# Substitution by substitution: a minibinder against ribosomal protein uL1

The target was large ribosomal subunit protein uL1 from Cenarchaeum symbiosum: MVDEAEVARMIKKAKEGDKRNFTQTLEFIMVFKDIDIKKGFAINETVQLPKTSSPSTVCVLASGDMGVRAKNAKADMVVDADGLEKLGTNKRESRKFINRYDFFLADTQLMPVVGKVLGQILGPRGKMPTPVAFNAPIESFLERFRSSVRVRARASLSLSCKIGDETMDDADLVANAMAVYGTVEKKLPQGSKNVRQIMVKTSMGSIVKQSGTVA

The starting design was an 88-residue helical minibinder: PSRAERKAMERRQMQFYLNFVLPMKRPVMEQIRADPNISKRKIRKVEKEFNKLLRELRRLIKKDEYMPKDKFFDKAAEMVRKILRVLQ

Predicted structure:
């Protein structure tokens, strides 16, 4: 079980660390218990945060009308079918390209081509594109993913993700942490009973643990 | 092709199926069901063709049959285009 007041205390404590010459990020960490990893436990979720100070980057893989609409909606990158085939000819450039963006959206008719050309690079990184049907509003997908973070645990009993930075109000950071916790909890076999510990830290700071938590 | 090369291709085909084909069905079906301009008859046909695509690709992977020069992936792309033509 997670208590919003306790999360607020944790965030406040995390922000009281050493000051730096740069704005530090706030990371939210969950540690799990009583889960059998050998039965294929994994989490790879996109969580839309209630408040964000730094939007995620989104690349749209689309041709035609969807591509035009994605450009008009200011996607961070739009790659059409020809550009996709060109990326496939050079693995080094494909890796650099994929590392540049947080999320990928793809026209459904391009999904098999993306899988053929980039699948061996996208898969290990957990960056499989979200398919968008030609009739769906790409603009709303872009808006949602810009305010989202990826929450991923692969063969691990812990995960961490960014929930914001030091400049954000504590209440907004709490709301973001609760959104992450809620999404992750729903994917756990026994829900909150599988959560051993939650923690918060700034990028260079010390971990602040939930008070009174028992191992 | 060697036995090792066949196994590597089978793994690549399975990863492609699991990561790029199988996950497409649910979000596509949700998106087209939400569109009032698409008839229930077309939606049912799309789902039927998606199920056919999934079955056919699983069959090709399990048949232990080597498909050269990305023919497997091109077949998947062709079948997806066929599904989307139902919506036109």

All structures and outcomes described here came from model predictions, not from experiments.

The site combined a helical stretch of the target, from T108 to Q120, with a segment of loop and strand from M128 to A136. In the starting design, binder helix 1 laid F16, F20, M24, P27 and V28 across this largely nonpolar surface. Binder helix 3 met target Q109, P112, K116 and F134. Each trial was built on the current lead, the best design up to that point, and compared with it.

## Trial 1: P23H

According to the prediction, the P23H variant bound the target less well than the starting design. In binder helix 1, P23 had only grazed target P131. Histidine lay against target M128 and hydrogen-bonded to the P129 backbone, but the binder shifted: its R12 lost target K116 and Q120, which its Q13 picked up, and its F16 left target P112. The rearrangement may have cost more than the new bond supplied, and the substitution was dropped.

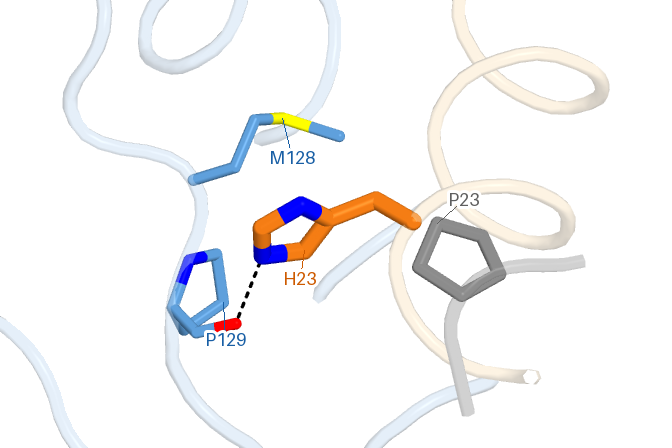
P23H beside target M128 and P129, with the old side chain in gray, the new one in orange and target residues in blue. Only one of the repeated predictions is pictured each time, with dashes for its possible hydrogen bonds; the description keeps to bonds found in a majority of the models.

## Trial 2: I32H

When I32H was put into the binder, predicted affinity fell. I32, in helix 1, had made no lasting contact, whereas histidine reached target F134 and hydrogen-bonded to N135. Meanwhile, binder Q88 replaced L87 against F134. The added contacts did not explain the decline, and isoleucine stayed.

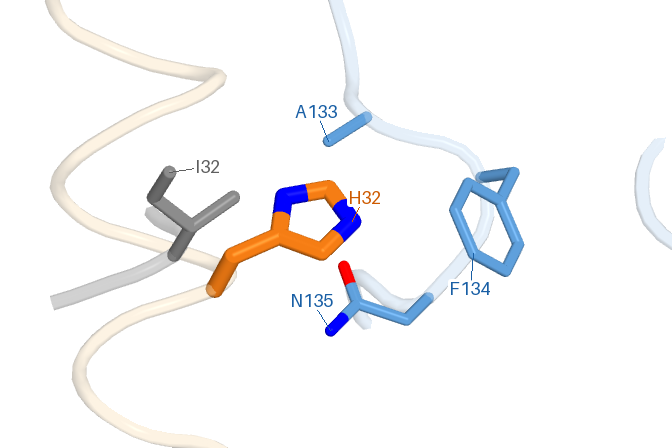
I32H with target A133, F134 and N135.

## Trial 3: F16V

Relative to the current lead, F16V weakened the modelled association. The helix 1 phenylalanine had covered target P112 and G115, which the shorter valine did not reach, and binder R12 lost its hold on target K116 and Q120. Lost packing may have mattered in this pose, as may the poor fit of a beta-branched residue in a helix. F16 was retained.

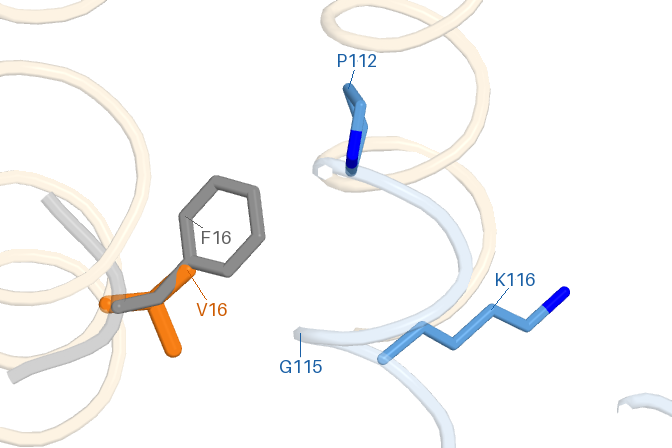
F16V with target P112, G115 and K116.

## Trial 4: P23Y + I32V + F73Y

The combination evaluated was P23Y + I32V + F73Y, and the result was a far looser binder in the prediction. Binder Y23 rested on target M128, V32 only brushed target A133, and Y73 in helix 3 kept the contact that phenylalanine had made with target K116. As with P23H, the binder shifted and its R12 lost its partners. That resemblance suggested a role for position 23, but no single substitution could be blamed. All three were discarded.

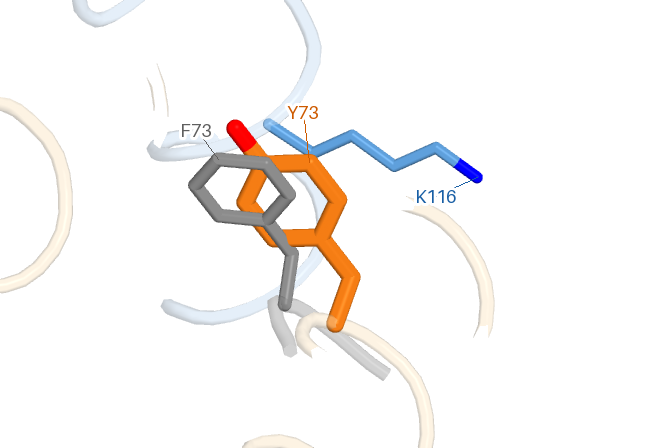
F73Y with target K116.

## Trial 5: R3K

R3K was expected to leave the stability of the complex essentially unchanged. Neither side chain, near the start of binder helix 1, engaged the target consistently. The exchange preserved positive charge away from the interface, which probably explained its neutrality. The starting design remained the current lead.

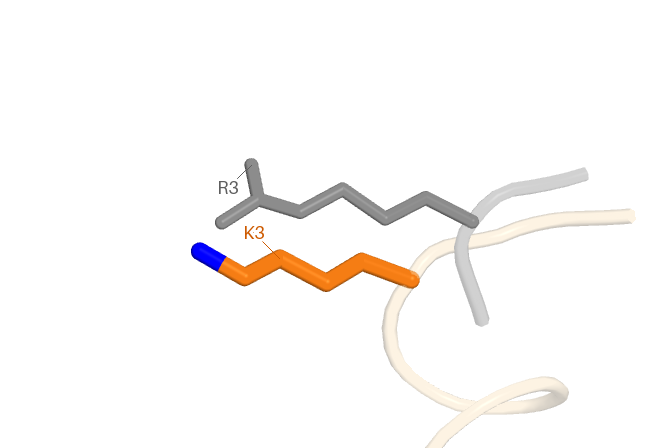
R3K, with no target residue near enough to be drawn.

## Trial 6: M24D

The M24D variant was predicted to bind far worse than the current lead. M24 had extended from binder helix 1 into a patch formed by target T108, M111 and P131. With aspartate, the binder could not be placed reliably, so no new contacts could be trusted. A short, charged side chain is costly to strip of water and probably could not stand in for methionine on this nonpolar surface. M24 was kept.

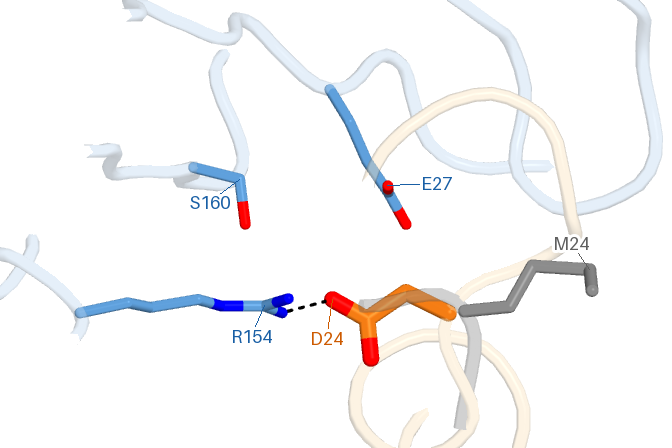
M24D, with the old binder overlaid on the new pose and target E27, R154 and S160 drawn.

## Trial 7: V28I

With V28I in the binder, computed affinity held. Both valine and isoleucine sat against target T108 from helix 1. The extra carbon found no additional partner, suggesting room for a slightly larger hydrophobic residue but no reward for it. The substitution was not carried forward.

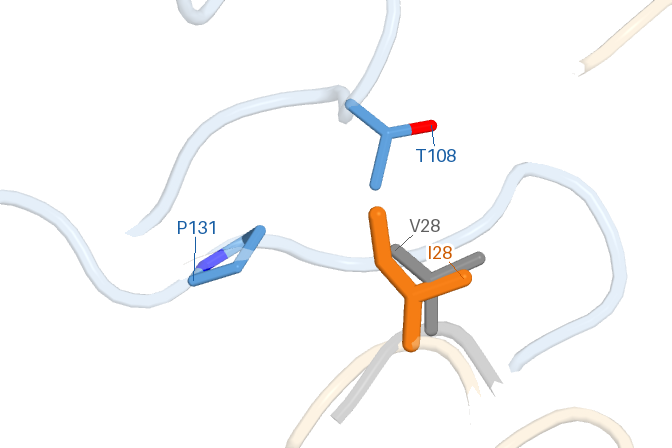
V28I with target T108 and P131.

## Trial 8: L84K

Compared with the current lead, L84K strengthened the predicted association. Leucine in binder helix 3 had simply leaned on target Q109. Lysine kept that contact, added a hydrogen bond to Q109 and reached target F134. Its long hydrocarbon stem and terminal amine plausibly suited a spot where an aromatic ring neighbored an amide.

The binder also shifted, moving its F16 from target P112 to G119 and releasing its R12 from the target, so the benefit may not have been purely local. The L84K variant became the current lead.

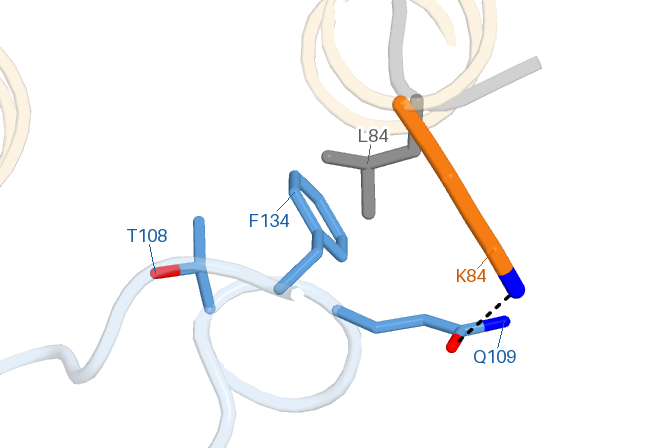
L84K with target T108, Q109 and F134.

## Trial 9: Q13T + A77V + I83F

The trial of Q13T + A77V + I83F gave a binder predicted to be about as tight as the current lead. Binder T13 gave up a marginal contact with target Q120. In helix 3, V77 met target P112 as alanine had, and F83 engaged target F134 more fully than isoleucine. However, binder V80 lost target T108 and F134, so packing may merely have been redistributed. The set was not kept.

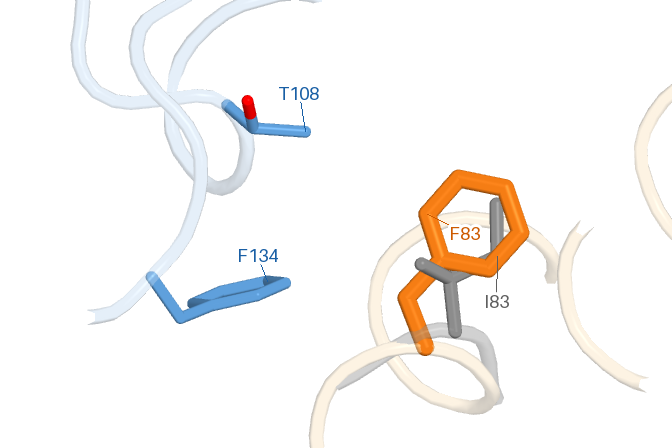
I83F with target T108 and F134.

## Trial 10: P27L

P27L was expected to strengthen the complex slightly. Leucine sat on target P131 just as proline had, while binder R12 regained target K116 and Q120 and binder F16 returned to target P112. Proline lacks the backbone amide hydrogen that a regular helix uses, so replacing it may have let helix 1 settle more comfortably. P27L joined L84K in the current lead.

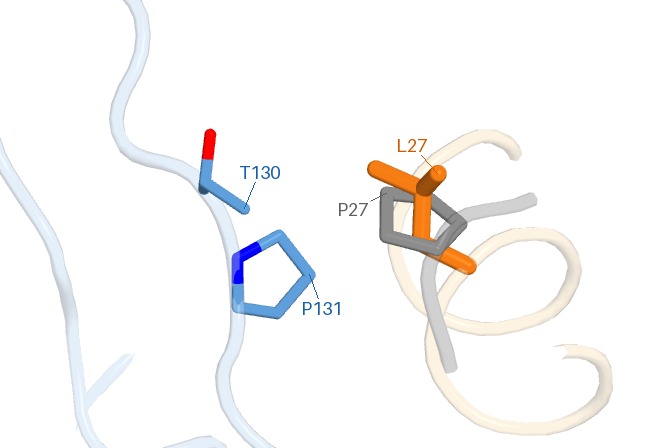
P27L with target T130 and P131.

## Trial 11: P23H + L27H + L54I

According to the prediction, the P23H + L27H + L54I variant bound better than the current lead. Binder position 23 went from no lasting contact to lying against target M128 and hydrogen-bonding to the P129 backbone. Binder H27 kept target P131 and added T130, while position 54 in helix 2 stayed off the interface. Binder R26 gained a salt bridge to target E45, and binder F16 moved to target G119 and M128.

Histidine offers both a flat packing surface and polar nitrogens, a plausible match for nonpolar side chains beside exposed backbone. Yet P23H alone had made the same local contacts in trial 1 and fared worse, so the surrounding sequence seemed to matter. The gain belonged to the set, and all three substitutions were carried forward.

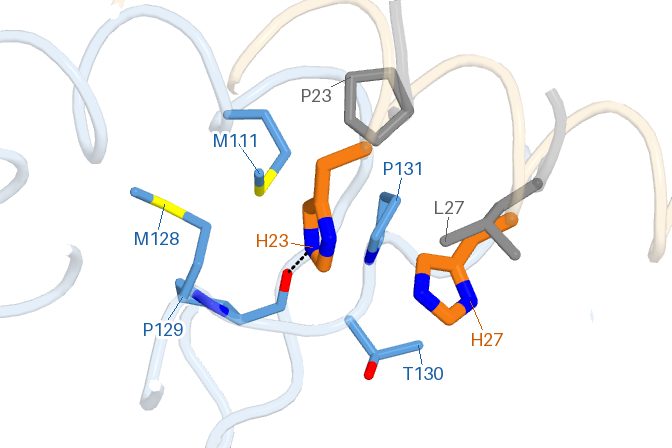
P23H and L27H with target M111, M128, P129, T130 and P131.

## Trial 12: K69A

When K69A was introduced, predicted affinity stayed level. Lysine in binder helix 3 had rested against target K116 and hydrogen-bonded to its backbone, and alanine did neither. That bond apparently contributed little, perhaps because water could replace it. The current lead was unchanged.

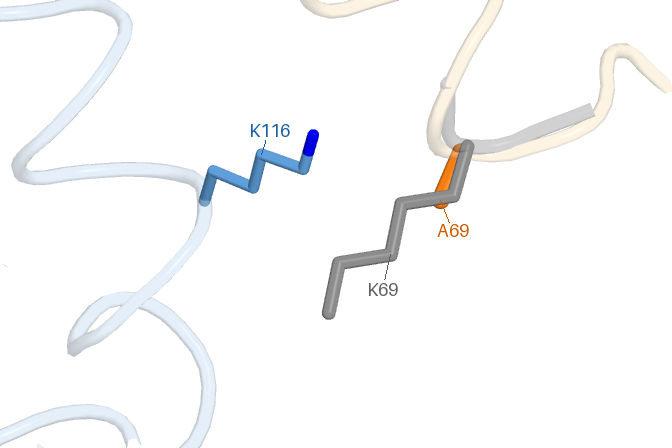
K69A with target K116.

## Trial 13: F16L

Relative to the current lead, F16L did not appreciably alter the modelled association. Leucine lost the ring's contacts with target G119 and M128, while binder F20 gained target P112 and binder H23 gained target P131. The contrast with F16V could have reflected either leucine's better fit in a helix or the changed surroundings of position 16. Phenylalanine stayed.

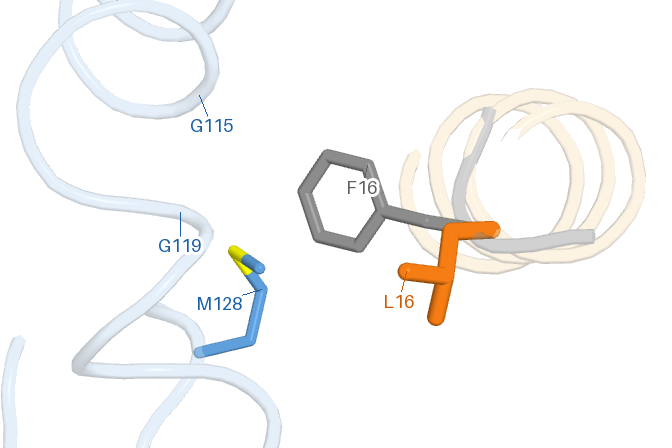
F16L with target G115, G119 and M128.

## Trial 14: Q13G

Q13G was evaluated next, and the resulting binder was computed to be about as tight as the current lead. Glutamine in helix 1 had only skimmed target Q120, so there was probably little to lose by removing its side chain. Glycine made no stable contact and was not adopted.

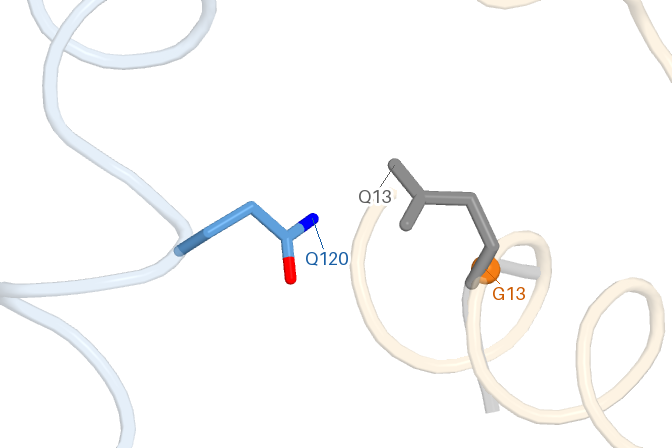
Q13G with target Q120.

## Trial 15: F16K + A76L + V80T

F16K + A76L + V80T was expected to leave the complex about as stable as before. Binder K16 gave up the contacts with target G119 and M128. In helix 3, L76 stayed on target P112, and T80 kept target T108 while trading P112 for Q109. The salt bridge from binder R26 disappeared, but binder D35 gained a hydrogen bond to target N135. Gains and losses may have cancelled, and the current lead stood.

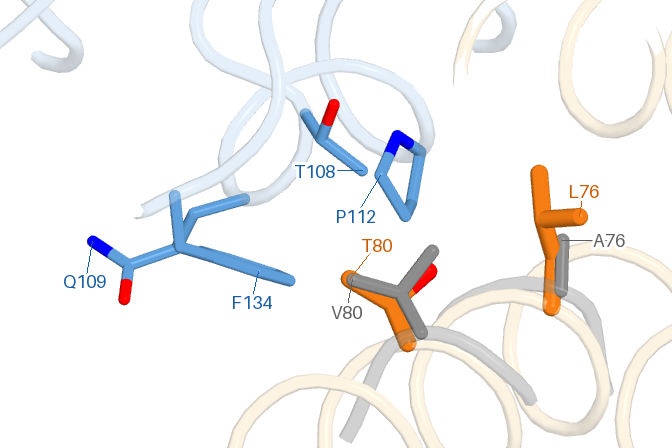
V80T and A76L with target T108, Q109, P112 and F134.

## Trial 16: H23I + I32R + K69Y

The prediction had the H23I + I32R + K69Y variant binding worse than the current lead. Binder I23 touched target P131 but lost M128 and could not reproduce histidine's bond to the P129 backbone. Binder R26 also lost target E45. In return, binder R32 hydrogen-bonded to the backbone of target F134, and binder Y69 to that of target G115 and K116. The losses around position 23 may have outweighed these bonds, although the trial did not separate the causes. The set was rejected.

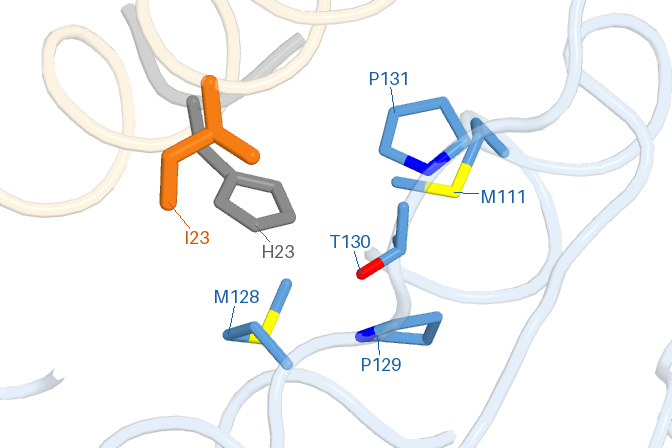
H23I with target M111, M128, P129, T130 and P131.

## Trial 17: A8E + Y17H + A76L

With A8E + Y17H + A76L in place, modelled affinity held steady. Helix 1 positions 8 and 17 had no regular target partner before or after, and L76 met target P112 as alanine had. Binder K69 and D70 lost their polar links to target K116, again suggesting that those links were dispensable. None of the substitutions was retained.

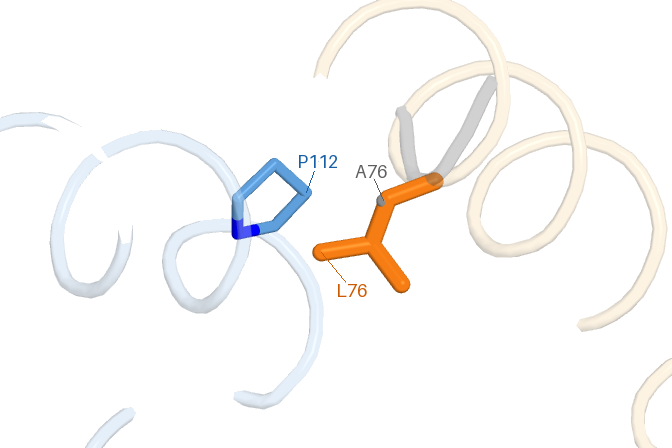
A76L with target P112.

## Trial 18: F20L + H23M + M24Y

Against the current lead, F20L + H23M + M24Y greatly weakened the predicted association. Binder F20 had spanned target M111, G115 and M128, whereas leucine reached only M111. Binder M23 exchanged target M128 and the P129 hydrogen bond for contact with P131. Binder Y24 touched target T108 and P131 as well as M111, but that wider reach did not rescue the design.

Having no side chain, target G115 left a flat surface that probably suited an aromatic ring. With three central helix 1 residues changed together, however, the cost of each remained unknown. All were discarded.

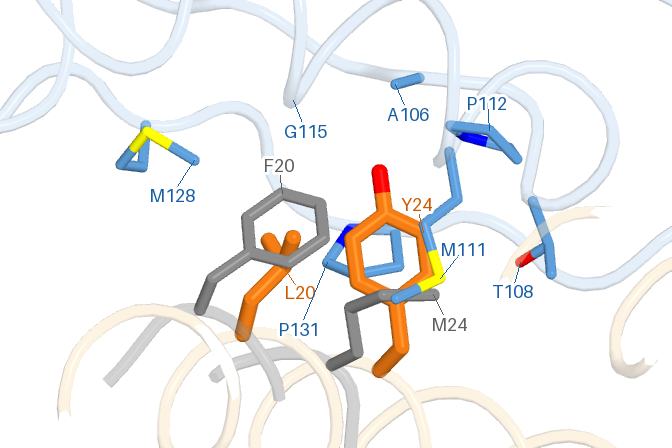
F20L and M24Y with target A106, T108, M111, P112, G115, M128 and P131.

## Trial 19: F73I

The substitution under evaluation was F73I, and it gave a binder predicted to be about as tight as the current lead. Isoleucine in helix 3 kept target P112 and K116 but lost G115, and binder D70 lost its salt bridge to K116. An aliphatic side chain seemed sufficient here, but it offered no advantage and F73 stayed.

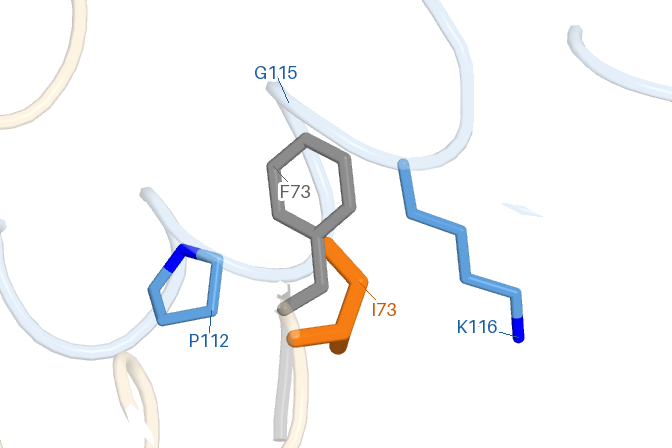
F73I with target P112, G115 and K116.

## The final design: P23H + P27H + L54I + L84K

The best design overall was the one from trial 11: PSRAERKAMERRQMQFYLNFVLHMKRHVMEQIRADPNISKRKIRKVEKEFNKLIRELRRLIKKDEYMPKDKFFDKAAEMVRKIKRVLQ

It was predicted to bind far better than the starting design, and its interface was modelled with confidence. L84K came first, position 27 passed through leucine on its way to histidine, and P23H and L54I arrived with that last step.

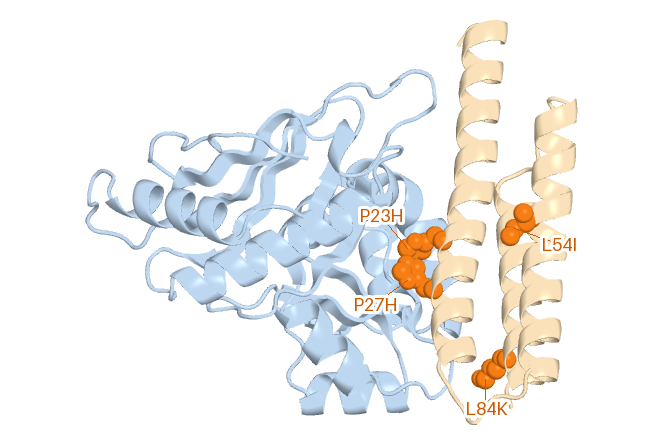
The whole final complex, with the target in pale blue, the binder in pale orange and side chains that differ from the start as orange spheres.

## What this target wants from a binder

The predictions favored a nonpolar center on binder helix 1, with aromatic F20 over target M111, G115 and M128, and flexible M24 against target M111. Beside it, they favored histidines at binder positions 23 and 27, introduced as part of one set, along target M128 to P131. In that arrangement, binder R26 paired with target E45, and binder Q31 hydrogen-bonded to the backbone of target P131 and A133.

On helix 3, the clearest preference was for lysine at position 84, long enough to touch target F134 and able to hydrogen-bond to Q109. Binder positions 73, 76, 77 and 80 supplied nonpolar packing around target P112 and tolerated the moderate changes tried, mostly in combinations. Polar links to target K116 appeared optional, as did the ring at binder position 16 in the final background.

The predictions argued most strongly against aspartate at binder position 24 and against the combinations F20L + H23M + M24Y and P23Y + I32V + F73Y. They also disfavored valine at 16 or a lone histidine at 23 in the starting design, and every variant that replaced I32. Extra contacts alone were a poor guide to predicted affinity, and the designs that advanced all kept F20 and M24 while adjusting the residues around them.